# Side chains at the interface of a minibinder and a DsrE family protein

The target, a DsrE family protein from Pseudomonadota: MVEDIGRAPADARFAVAFDVPGAAELGELNPAIERAAKFVNMHVAHGVPEDDIRIAIVIHNVAVFDTLTEDARSAHGLGENASAAMIRAMLGQGVRFIVCGQSAAGLGVRRDELIPGVEIALSAMTAHALLQQHGYTLNPF

The starting minibinder, 80 residues long: SSFRERVKKLLKKLLKLLNKGELDREIVEEAAKIIKKIRDIIAEGDDDDDDEEDRRFIRYMNSILYFFEKYVKKQAEKQQ

Here is the predicted structure of the unmutated complex.
Amino acid sequence: MVEDIGRAPADARFAVAFDVPGAAELGELNPAIERAAKFVNMHVAHGVPEDDIRIAIVIHNVAVFDTLTEDARSAHGLGENASAAMIRAMLGQGVRFIVCGQSAAGLGVRRDELIPGVEIALSAMTAHALLQQHGYTLNPF
Amino acid sequence: SSFRERVKKLLKKLLKLLNKGELDREIVEEAAKIIKKIRDIIAEGDDDDDDEEDRRFIRYMNSILYFFEKYVKKQAEKQQ
């Protein structure tokens, strides 16, 4: 391992976008959302200040259902949203959740059905492009 | 049952509490107790853990608890 590549530099600053197209299995936390949480925890544990880590999670396709309030889940005939608490917790730490507007429209999901604080972009492609223009890199995992 | 099943049961309880939306003082206190219990169980397993699946699961739980601990703390501060 090249030492500089394999360490978190003391002054590391991250802005990272994650792409989430799939919903969780019923009763399970969305594993892609957990992956974003892992990124934060790992780097904080290795000395990166949490204020130097910016995360954006772009939600599209059926993953939109994981961003719904419990009332909205019921209105769509869906079971409990096992990701809701984690999304609220991550929003409270400044993690951005950005729903693809095309996906939401296609699924019949309204803005008022999303957990408060979840954003909507014109599309997932739009969200990723704008994030990249603002210095976010895409995590491919 | 197994270490992972014990923790998974507690995680399910924690998620049900935290998914209630507005969190009153009793819910926040119960959530904090569950988080502590999970941490205690993980500390026991970490001493005896030579199973790769258990190590992977502990990393998973640490990632989740990082956010839940902060969330519960913020909610407790709102009660004041």

The site spans two helical stretches of the target, E34 to V44 and A84 to Q93, and their neighbouring loops. Target A37, V40, M86, A89, M90 and V95 form a nonpolar patch, bordered by the charges of E34, K38, E50 and R88. The binder lays helix 3 across this surface, while helix 1 approaches target A85.

All structures and changes in binding described here are computed, and none is confirmed by measurement. Each design makes two swaps in the binder and is compared with the running best, initially the starting sequence.

## The edge around target A85 and R88, and helix 3 nearby

The predicted outcome of L15V with Y71F is no real change in binding. Binder position 15, on helix 1, only grazes target A82 and A85 with either side chain. On helix 3, Y71 rests against target R88 and A89, whereas F71 keeps only A89. The tyrosine hydroxyl therefore seems dispensable. The starting sequence remains the running best.

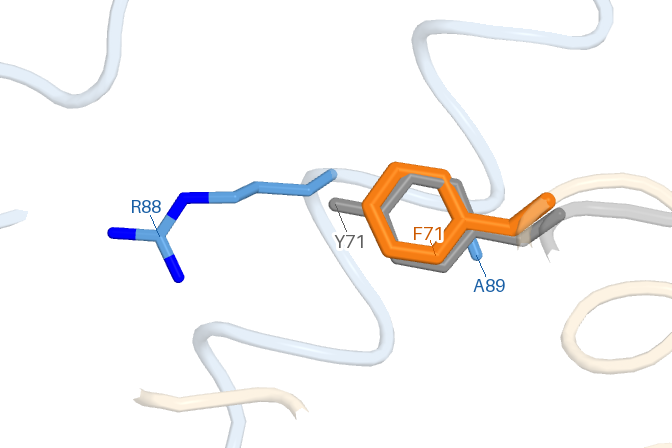
Y71F beside target R88 and A89, with the old side chain in gray, the new one in orange and target residues in blue. Throughout, dashed lines are the polar contacts of just the one model drawn; the text follows the consensus of the predictions, so the two can differ.

For L18I with N62D, the predicted change in binding is a large decrease. On helix 1, L18 brushes target A85 and R88, while I18 settles against A85. Position 62 on helix 3 hardly reaches target N41 before or after, and binder Y60 gains a hydrogen bond to target E34. These contacts do not explain the loss. Neither swap is kept.

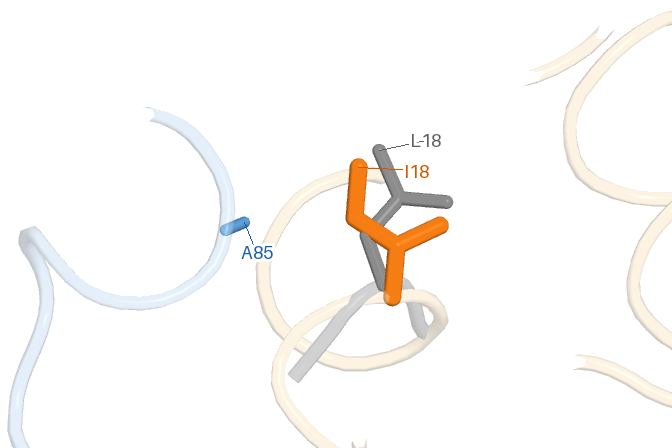
L18I beside target A85.

Pairing L18I with N62Q sends predicted binding sharply downward. I18 again meets target A85, and Q62 only skims target N41. Binder S63 loses contact with target A37, and binder F67 with target V95. The shared L18I is a suspect, since isoleucine branches near the backbone and may fit the helix less well, but both designs also remove N62. This pair is dropped too.

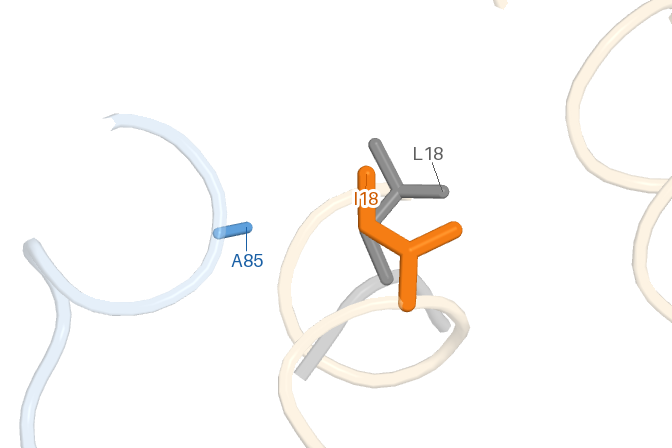
L18I and its target neighbour A85.

The K70R and Y71V design is predicted to be an impaired binder. On helix 3, R70 preserves the lysine's salt bridge to target E50 and its contact with Q93. V71 reaches target A89 but no longer R88, and binder F67 loses target V95. Since F71 also gave up R88 without apparent cost, losing the ring is a likelier cause than losing that contact, although K70R may contribute. The running best stands.

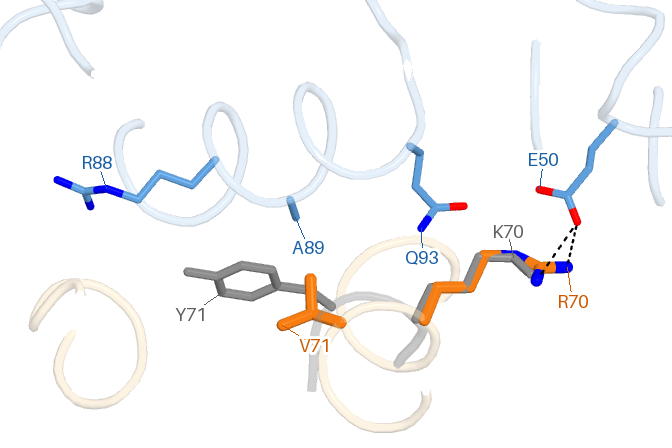
K70R and Y71V with target E50, R88, A89 and Q93.

## Helix 3 and the charged rim

With R59F and F68L in place, predicted binding is stronger than for the running best. Binder R59 holds a positive charge near target K38, which is also positive. F59 instead lies against target K38, N41 and M42, plausibly trading repulsion for packing, because a ring can rest on the hydrocarbon stem of a lysine. Binder F68 covers target A85, M86 and A89, while the smaller L68 keeps M86.

Binder Y60 gains a hydrogen bond to target E34 and contact with K38, binder S63 hydrogen-bonds to target N41, and binder F67 loses target A89 and V95. Neither swap is tested alone, so the credit belongs to the pair. This design becomes the running best.

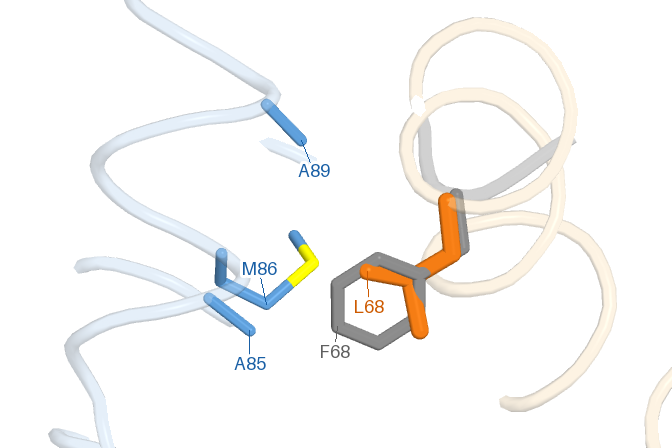
F68L beside target A85, M86 and A89.

The computed outcome of Y60S with Y66R is a gain in binding. S60 keeps the hydrogen bond and packing with target E34 but gives up K38. Binder Y66 touches target V40 and V44 and hydrogen-bonds to E50; R66 lets go of V40, retains V44 and forms a salt bridge with E50. Arginine seems suited to this spot, with a stem for the valine and a charged tip for the glutamate.

Binder I64 also picks up target E34, while binder F67 regains target V95 and adds a backbone hydrogen bond with Q93. The share of each swap is unknown, and both pass into the new running best.

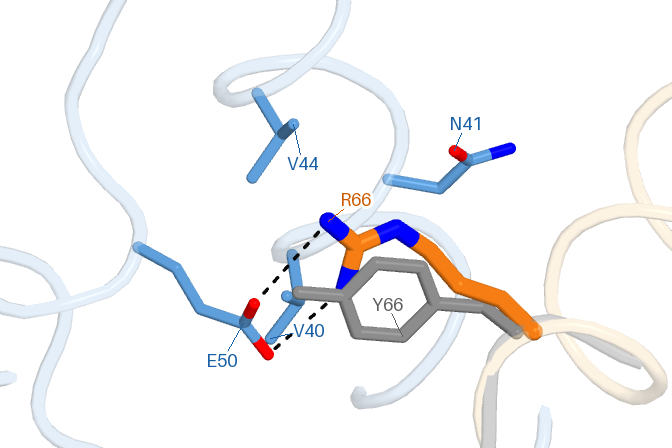
Y66R with target V40, N41, V44 and E50.

For D24S with R56D, the predicted change in binding is essentially none. Binder position 24 lies in a loop and makes no lasting target contact either way. On helix 3, R56 has no stable partner on the target, whereas D56 forms a salt bridge with target K38. Binder S60 also gains packing and a hydrogen bond with that lysine. An exposed ion pair may barely repay the cost of displacing water. The swaps are not carried forward.

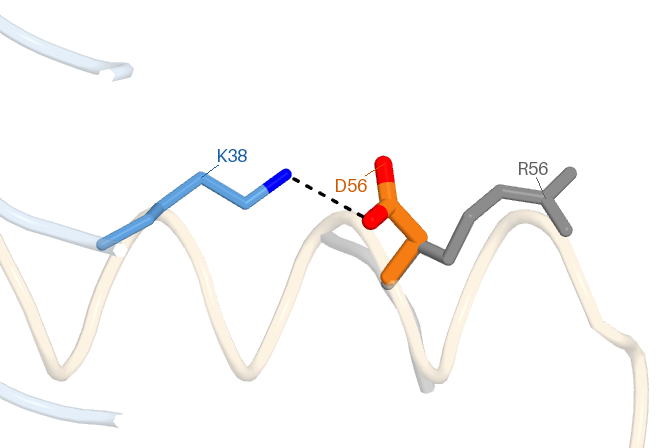
R56D beside target K38.

## The nonpolar patch and its borders

F67A with K70E drives predicted binding steeply downward. Binder F67 nestles among target A37, V40, M86, M90, Q93 and V95, but A67 reaches only M86 and loses the backbone hydrogen bond with Q93. Reversing the charge at binder position 70 removes the salt bridge to target E50 and leaves only a glancing touch on Q93. Lost burial and lost charge pairing probably both matter, though this design cannot separate them. It is set aside.

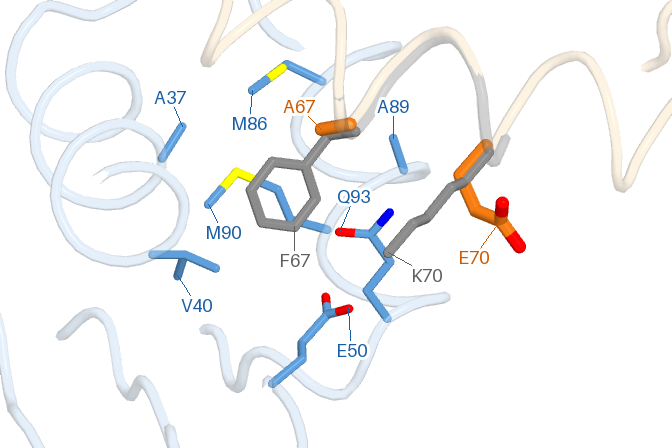
F67A and K70E with target A37, V40, E50, M86, A89, M90 and Q93.

The G21S and L68I design is predicted to be an equivalent binder. Loop position 21 grazes target R88 as either glycine or serine. In the running best, L68 contacts target A85 and M86, while I68 holds only M86. This position appears to accept more than one aliphatic shape. The running best is unchanged.

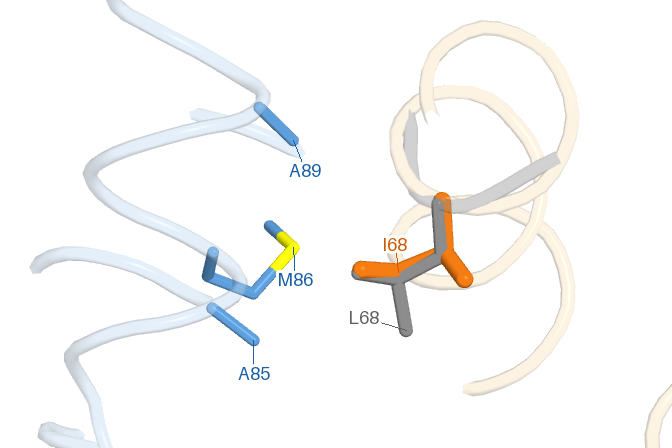
L68I beside target A85, M86 and A89.

With F59H and F67P in place, modelled binding is weaker than for the running best. The more polar ring of H59 retains target K38 and M42 but loses N41. P67 keeps target M86 and M90 and the backbone hydrogen bond with Q93, but sheds the rest of the phenylalanine's packing. Proline also tends to distort a helix. A new hydrogen bond from binder S60 to target K38 apparently does not compensate, and both swaps are discarded.

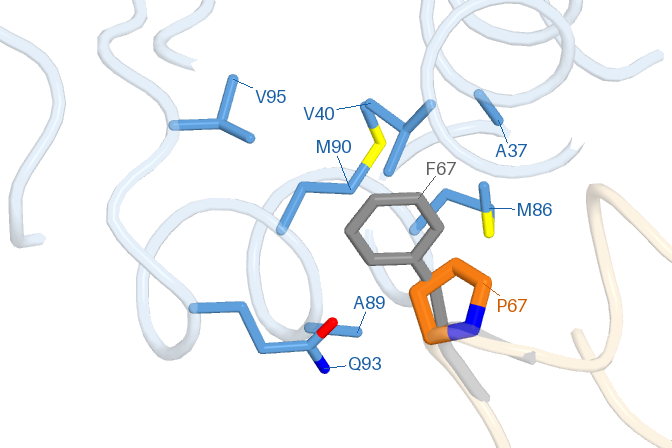
F67P among target A37, V40, M86, A89, M90, Q93 and V95.

The expected outcome of K20R with F67Y is no real change in binding. In the binder loop, K20 skims target R88, whereas R20 leans on target E70. Y67 keeps target A37, M86, M90 and Q93 and adds A89, while losing V40, V95 and the backbone hydrogen bond. A second aromatic side chain thus seems able to cover the patch. The running best keeps K20 and F67.

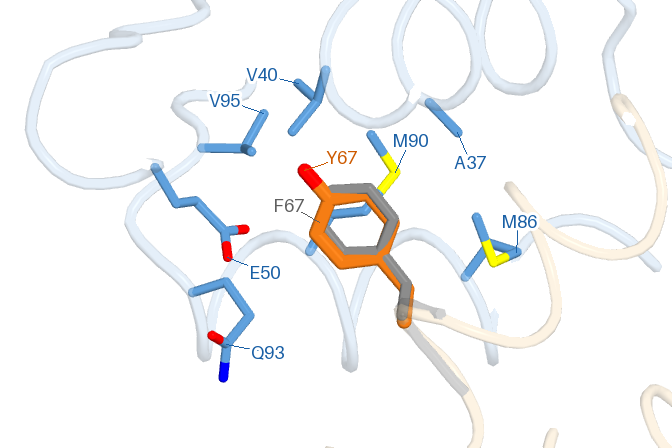
F67Y among target A37, V40, E50, M86, M90, Q93 and V95.

For L18V with Y71W, the computed change in binding is negligible. V18, like L18, just brushes target A85. W71 retains target R88 and A89 and extends to A85, while binder K20 gains contact with target E70 and a backbone hydrogen bond with R88. Extra contacts need not improve a design, and these swaps are not kept. Valine also branches near the backbone, so branching alone cannot explain the earlier losses with L18I.

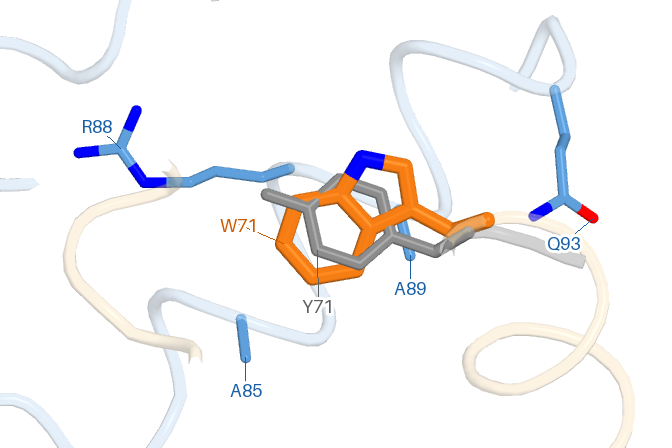
Y71W with target A85, R88, A89 and Q93.

F67Y with L68G moves predicted binding downward. Y67 contacts target A37, M86, M90 and Q93, again without V40 or V95. G68 has no side chain to replace the leucine on target A85 and M86, and scarcely reaches M86, although binder L15 now meets that methionine. Since F67Y was tolerated alongside K20R, glycine is the likelier cause, perhaps by leaving a gap and loosening helix 3. The running best stays.

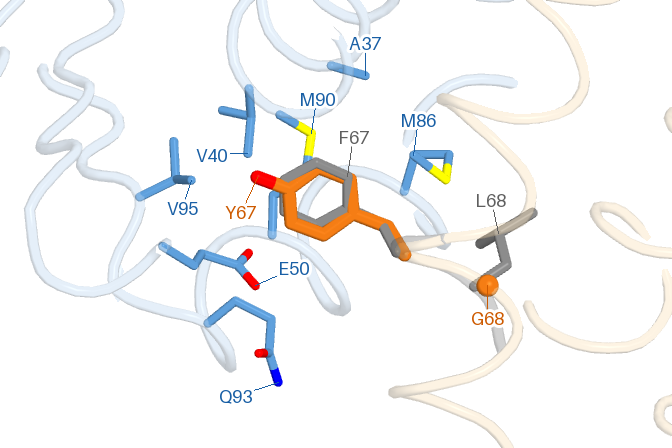
F67Y and L68G with target A37, V40, E50, M86, M90, Q93 and V95.

The F67R and K70Q design is predicted to be a severely impaired binder. Its placement on the target is too uncertain for new contacts to be described. Chemically, R67 would bring a charge to the nonpolar patch that F67 covers, and neutral Q70 could not reproduce the salt bridge from K70 to target E50. Either might explain the loss, and neither is retained.

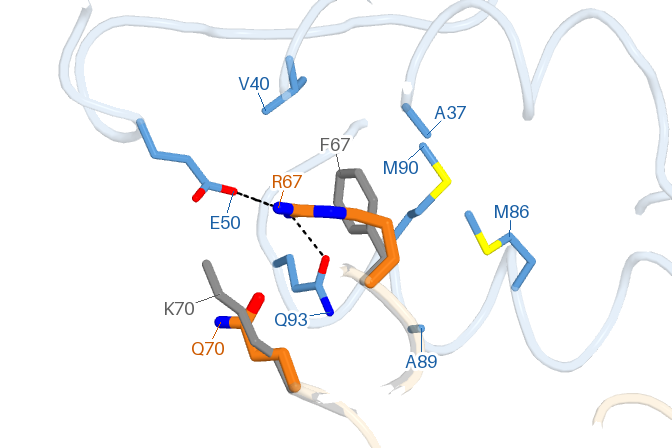
F67R and K70Q with target A37, V40, E50, M86, A89, M90 and Q93.

## Helix 1 and the surface around target N41

With N19D and S63G in place, predicted binding is weaker than for the running best. On helix 1, N19 hydrogen-bonds to the backbone of target N81 and A85 and has a backbone hydrogen bond with R88. D19 loses these and puts a negative charge near target E70 and E80. Unlike asparagine, a charged aspartate side chain cannot donate hydrogen bonds.

On helix 3, S63 fits against target A37, K38 and N41 and hydrogen-bonds to N41, whereas G63 only grazes A37 and N41. Binder F59 gains a backbone hydrogen bond with target N41. Both swaps are plausible causes of the decline, and both are dropped.

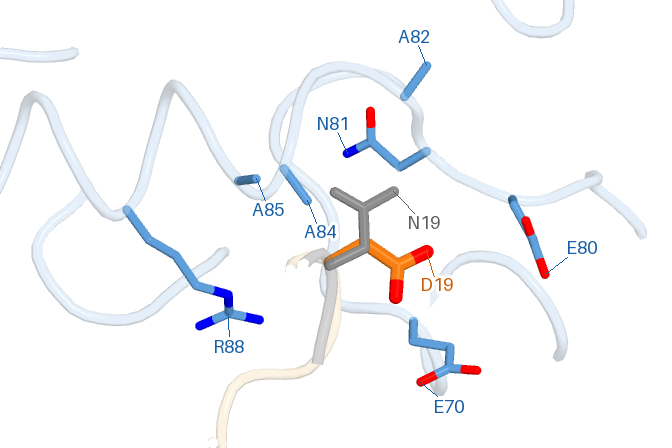
N19D with target E70, E80, N81, A82, A84, A85 and R88.

The predicted outcome of L15K with S63Q is a large loss of binding. Binder L15 lightly touches target L29, A82, A85 and M86, and K15 keeps all but M86. Q63 still hydrogen-bonds to target N41 but loses the serine's close packing. Binder K12 loses its salt bridge to target E28, F59 loses target N41, and R66 trades target V44 for a hydrogen bond to N41. These scattered changes suggest that the longer glutamine, the new charge or both disturb how the binder sits. The running best is retained.

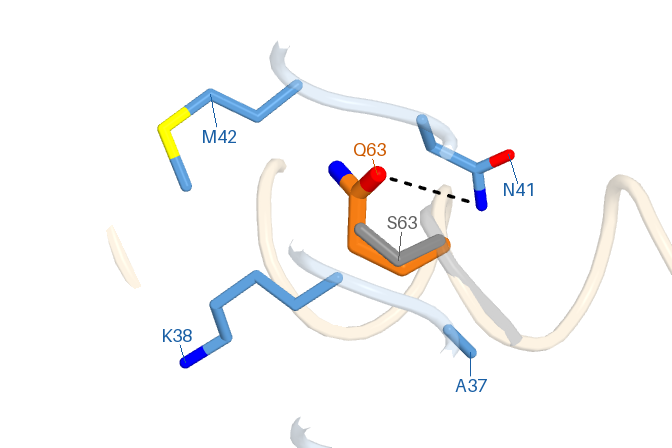
S63Q with target A37, K38, N41 and M42.

## The whole interface

The best design overall carries R59F, Y60S, Y66R and F68L: SSFRERVKKLLKKLLKLLNKGELDREIVEEAAKIIKKIRDIIAEGDDDDDDEEDRRFIFSMNSILRFLEKYVKKQAEKQQ

It is predicted to bind far better than the starting sequence, and its interface is modelled with confidence.

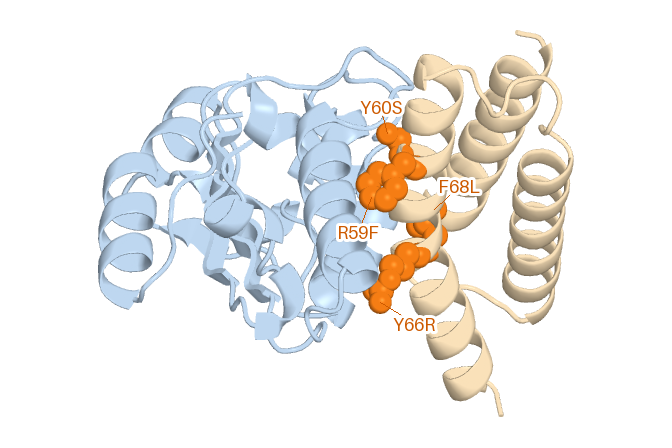
The final complex, with the target in pale blue, the binder in pale orange and side chains that differ from the start as orange spheres.

The predictions favor an interface carried by binder helix 3. Position 67 suits an aromatic ring, phenylalanine or tyrosine, on the patch around target M86 and M90, with leucine or isoleucine at 68 and an aromatic residue at 71. At the rim, they favor phenylalanine at 59 against target K38 and M42, serine at 60 beside target E34, and positive side chains at 66 and 70 facing target E50. Small, polar S63 fits beside target N41, and N19 ties helix 1 to the target backbone.

Because the swaps come in pairs, these individual preferences are inferences. The predictions argue against alanine, proline or arginine at binder position 67, glycine at 63 or 68, valine at 71, and acidic residues at 19 or 70, near the target's glutamates. They also disfavor L15K with S63Q, and L18I combined with N62D or N62Q.